# Recognizing a loop tyrosine on a Bacillaceae cytosolic protein

A tyrosine, next to a proline in a loop, marks this site on a cytosolic protein from Bacillaceae. The binder is an antibody Fv, with VH and VL each numbered sequentially. All structures and changes in binding described here come from computation, not measurement.

Target sequence: MSFFRALTTRYSKQCETKENHPDSDLKTRYYKGSFNQVFQAAEEIFKGDSNCRVTSASKEHGEIAVEVKGNVPAFLIVTIITVKPYETAIDMNISTEKFSLAGIHGALKSKLLSFYKKFDERFTYIGSGKHAE

Starting design: VH: DVQLQESGPSLVKPSQTLSLTCSVTGDPSLVLLLSWIRKFPGNRLEYMGYVVRRGNPEYNPSLKSRISITRDTSKNQYYLDLNSVTTEDTATYYCANEEPDYWGQGTLVTVSA VL: DIVLTQSPATLSVTPGNSVSLSCRASQSVGKDLHWYQQKSHESPRLLIKFGSTLVSGIPSRFSGSGSGTDFTLSINSVETEDFGMYFCQQVGKLPLTFGGGTKLEIK

The target's P85 and Y86 lie beside a strand carrying T82 to K84. The site also includes the stretch from K32 to Q37 and a helical patch from K59 to H61. Each round is compared with the reference, the best design so far, which is initially the starting design.

## Round 1: VL L96F

The VL L96F variant's predicted grip on the target is about as tight as before. In CDR-L3, phenylalanine rests against target P85 just as leucine does. The larger side chain finds no new partner, and the edit is set aside.

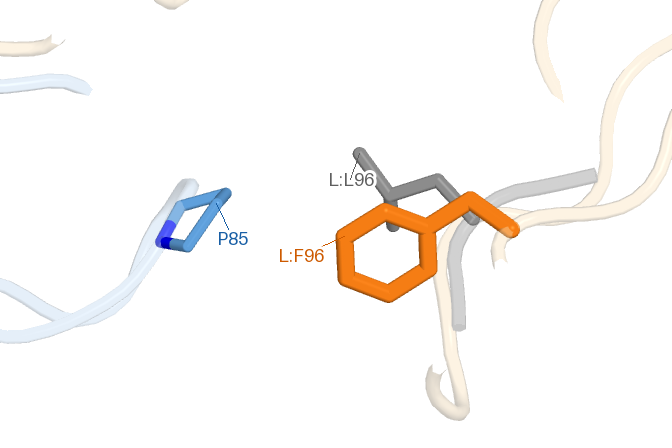
VL L96F beside target P85, with the old side chain in gray, the new one in orange and target residues in blue. Each close-up shows one of several predicted models, with close polar atoms joined by dashes; the text counts only contacts that most of the models share.

## Round 2: VH V52H + VL G92M

With VH V52H + VL G92M applied, predicted binding is greatly reduced. In CDR-H2, histidine hydrogen-bonds to the backbone of target T82, which valine only grazes. Methionine in CDR-L3, like glycine, merely brushes target K32. VH Y50 and VL L94 both lose touch with target K84, so the added bulk may unsettle neighboring contacts. The pair is dropped.

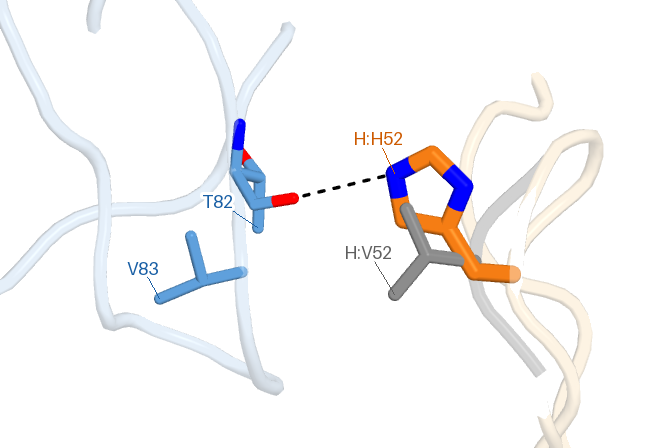
VH V52H near target T82 and V83.

## Round 3: VH S29A + L32K

The substitution set VH S29A + L32K is predicted to outperform the reference. In CDR-H1, alanine keeps serine's contact with target K59 and adds E60. Lysine lies against target F35, as leucine does, and also hydrogen-bonds to the backbone of K59 and E60. A hydrocarbon stem ending in an amine plausibly suits an aromatic ring with backbone carbonyls nearby. Both edits enter the reference.

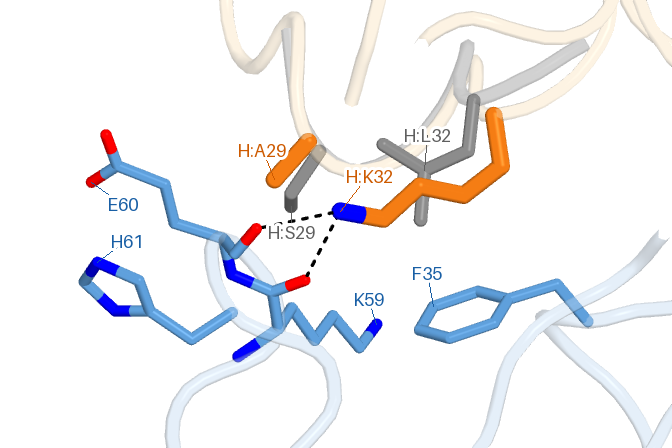
VH L32K and S29A with target F35, K59, E60 and H61.

## Round 4: VL V91A + G92A

Within the binder, VL V91A + G92A sharply decreases computed affinity. In CDR-L3, A91 retains valine's backbone hydrogen bond to target K32 and its contact with Y86, while position 92 stays marginal. VH A29 loses target K59 and VH E98 loses P85, but these shifts hardly explain so large a drop. Neither edit is kept.

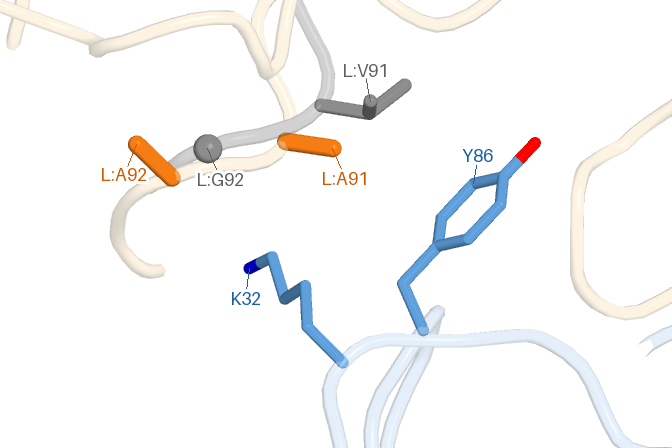
VL V91A and G92A near target K32 and Y86.

## Round 5: VH Y50Q + E98M

When VH Y50Q + E98M is applied, contact with the target should weaken severely. The variant cannot be placed reliably, so its contacts are unknown. In the reference, Y50 of CDR-H2 covers target K84 and P85, while E98 of CDR-H3 hydrogen-bonds to the backbone of F35 and Y86. Methionine cannot stand in for a carboxylate there, and glutamine lacks a ring face. Either loss could matter, and the reference stands.

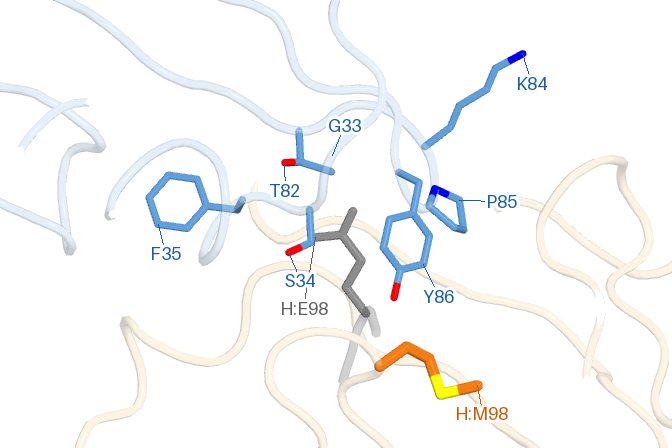
VH E98M, laid onto the earlier design's pose, among target G33, S34, F35, T82, K84, P85 and Y86.

## Round 6: VH L30S + R53Y

The VH L30S + R53Y variant's modelled grip is tighter than before. Position 30 in CDR-H1 trades leucine's contact with target K59 for a backbone hydrogen bond to N36, and VH D27 gains a salt bridge to K59. In CDR-H2, tyrosine skims target E60, where arginine has no lasting partner. Removing leucine may let the loop settle differently, though the credit cannot be divided. Both edits are carried forward.

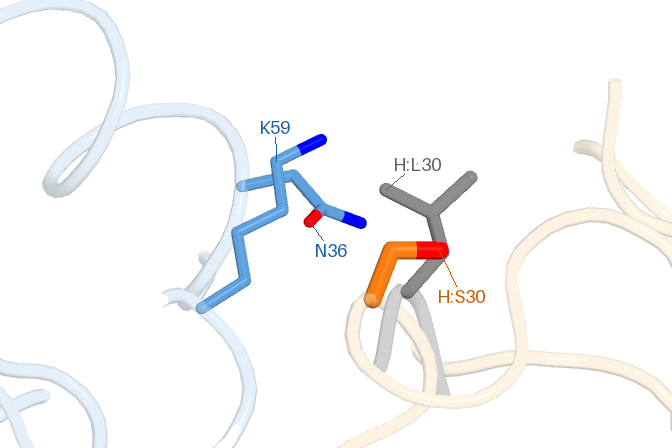
VH L30S near target N36 and K59.

## Round 7: VH E99H

With VH E99H applied, binding is expected to fall steeply. This CDR-H3 glutamate hydrogen-bonds to target S34, touches Y86 and bonds to it through the backbone. Histidine keeps only a simple contact with S34. Its rigid ring probably cannot reproduce the carboxylate's geometry, and E99 stays.

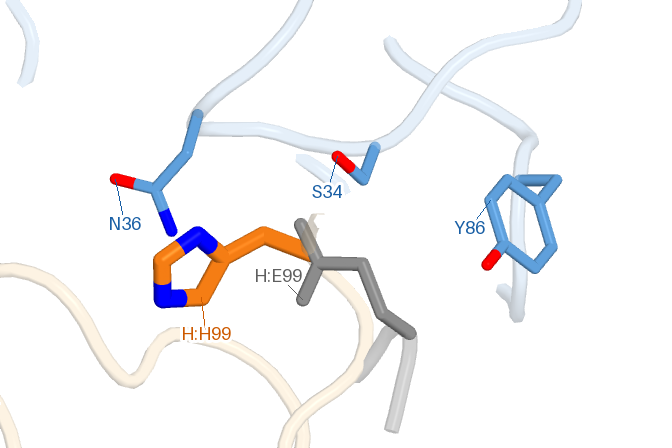
VH E99H with target S34, N36 and Y86.

## Round 8: VL H34D + G92S

The set VL H34D + G92S is predicted to underperform the reference. Aspartate in CDR-L1 preserves histidine's hydrogen bond to target Y86, and serine, like glycine, makes no stable contact. However, VH E99 loses its hydrogen bonds to target S34 and Y86. A new negative charge nearby may disturb that glutamate. The pair is discarded.

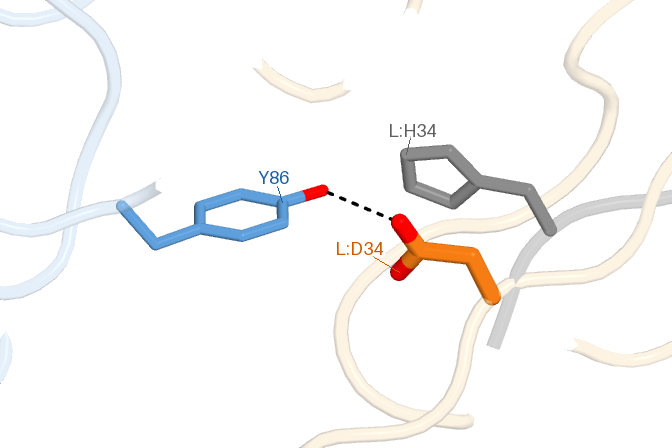
VL H34D beside target Y86.

## Round 9: VH E99G

The VH E99G change decreases the binder's predicted affinity. Glycine gives up the hydrogen bonds to target S34 and Y86 and only faintly touches P85 and Y86. The penalty is milder than with histidine, perhaps because a gap is easier to accommodate than an ill-fitting ring. Glutamate is retained.

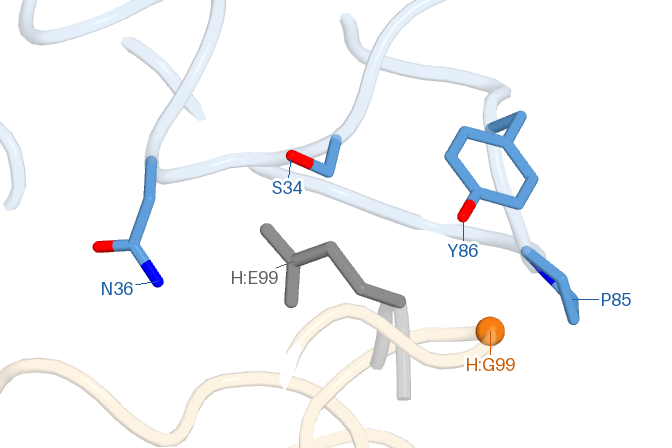
VH E99G with target S34, N36, P85 and Y86.

## Round 10: VH K32L

When VH K32L is applied, the interaction should weaken. The restored leucine still meets target F35 but cannot hydrogen-bond to the backbone of K59 and E60, and the VH D27 salt bridge also disappears. This reversal isolates one edit from round 3 and indicates that lysine contributes in its own right. It stays.

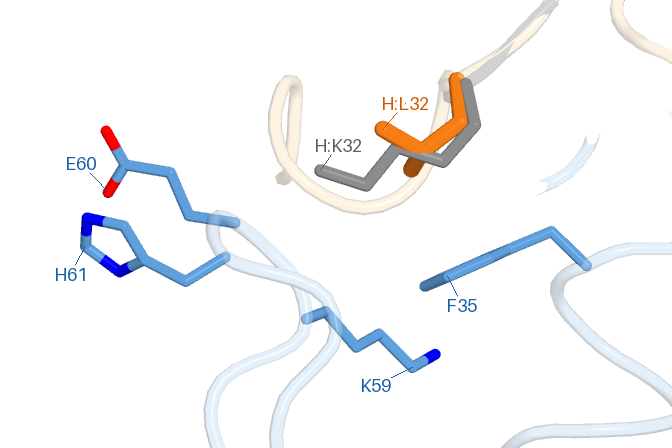
VH K32L with target F35, K59, E60 and H61.

## Round 11: VH K32E

The VH K32E variant's predicted grip is looser than the reference's. Glutamate also reaches target F35, but it has no donor for the backbone of K59 and E60. Since nonpolar and acidic replacements both fall short, the amine appears to be what counts. The reference is unchanged.

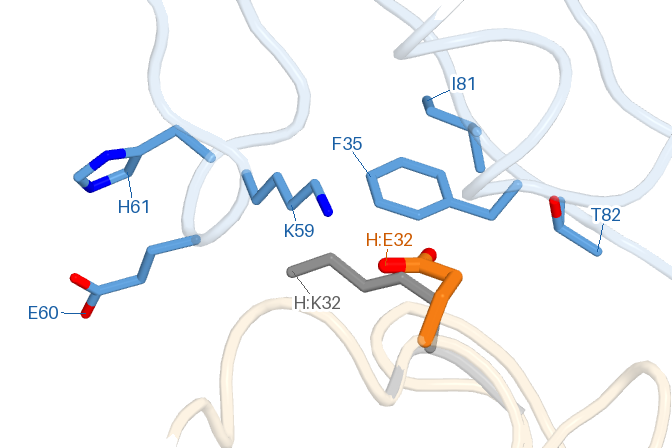
VH K32E with target F35, K59, E60, H61, I81 and T82.

## Round 12: VH S30T

With VH S30T applied, binding is presumably maintained. Threonine keeps the backbone hydrogen bond to target N36. The salt bridge from VH D27 to target K59 vanishes at no evident cost, which suggests it is dispensable. Serine remains in the reference.

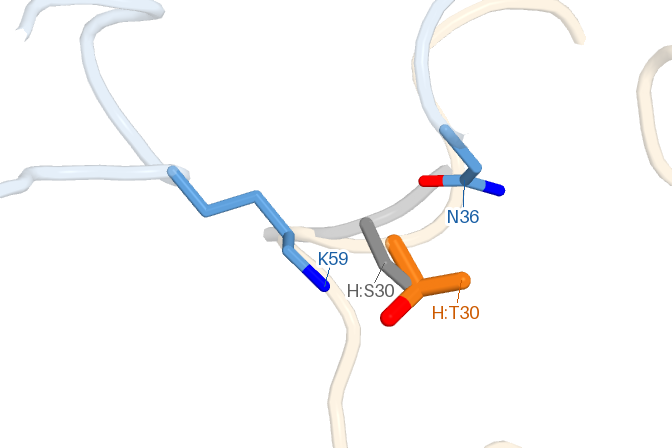
VH S30T near target N36 and K59.

## Round 13: VH S30F + VL F50Y

The set VH S30F + VL F50Y is computed to fall far below the reference. VH F30 keeps the backbone bond to target N36, but VH D27 loses K59 and VH A29 loses E60. In CDR-L2, tyrosine contacts target K32 instead of Y86, which also slips away from VH E99. Crowding in CDR-H1 or looser enclosure of Y86 could be responsible. Neither edit is adopted.

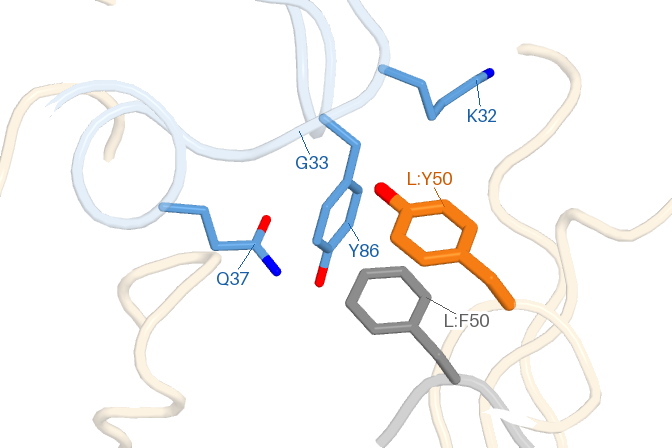
VL F50Y with target K32, G33, Q37 and Y86.

## Round 14: VL L96Y

Within the binder, VL L96Y increases predicted affinity. Tyrosine rests on target P85, as leucine does. VH E99 gains a hydrogen bond to target N36 and VL F50 reaches K32, while VL H34 and V91 lose their hold on Y86 and VL L94 leaves P85. Phenylalanine was neutral here in an earlier background, so a ring alone may not suffice. The hydroxyl shows no bond to the target, and any benefit from it may be indirect. The edit joins the reference.

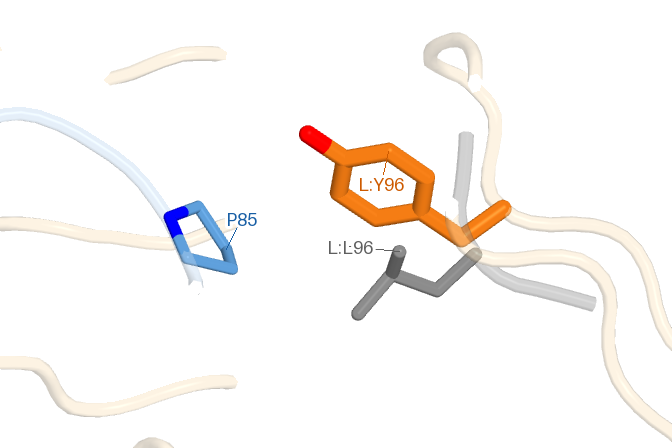
VL L96Y beside target P85.

## The resulting design

The best design carries VH S29A + L30S + L32K + R53Y and VL L96Y. It is predicted to bind far better than the start, and its interface is modelled with confidence.

Final design: VH: DVQLQESGPSLVKPSQTLSLTCSVTGDPASVKLLSWIRKFPGNRLEYMGYVVYRGNPEYNPSLKSRISITRDTSKNQYYLDLNSVTTEDTATYYCANEEPDYWGQGTLVTVSA VL: DIVLTQSPATLSVTPGNSVSLSCRASQSVGKDLHWYQQKSHESPRLLIKFGSTLVSGIPSRFSGSGSGTDFTLSINSVETEDFGMYFCQQVGKLPYTFGGGTKLEIK

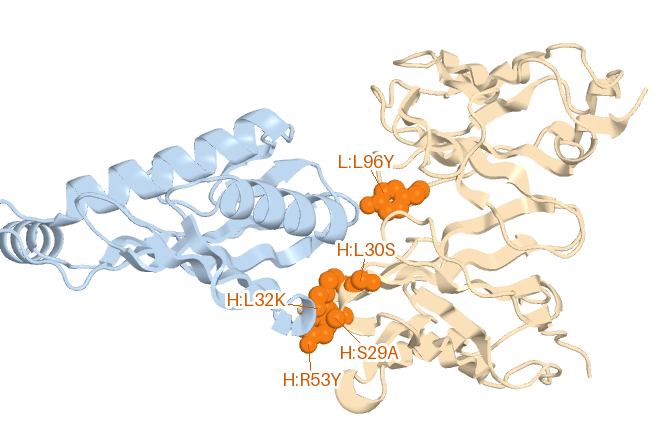
The whole final complex, with the target in pale blue, the binder in pale orange and side chains that differ from the start as orange spheres.

## What the target wants

The predictions favor glutamate at VH 99, bonding to target S34 and N36, and lysine at VH 32, spanning target F35 and the K59–E60 backbone. They favor tyrosine at VL 96 against target P85, and accept serine or threonine at VH 30, alongside alanine at VH 29.

Support is less direct for keeping VH Y50 over target K84 and P85, VH E98 against the target backbone, and VL F50 beside Y86, since these change only in pairs. VL D32, which forms a salt bridge with target K32, is untested.

The predictions argue against removing the VH 99 carboxylate or the VH 32 amine. Every pair that replaces VL G92 also fares worse, although that edit is never tried alone. A new hydrogen bond or a preserved local contact is no guarantee of predicted gain when neighboring contacts give way.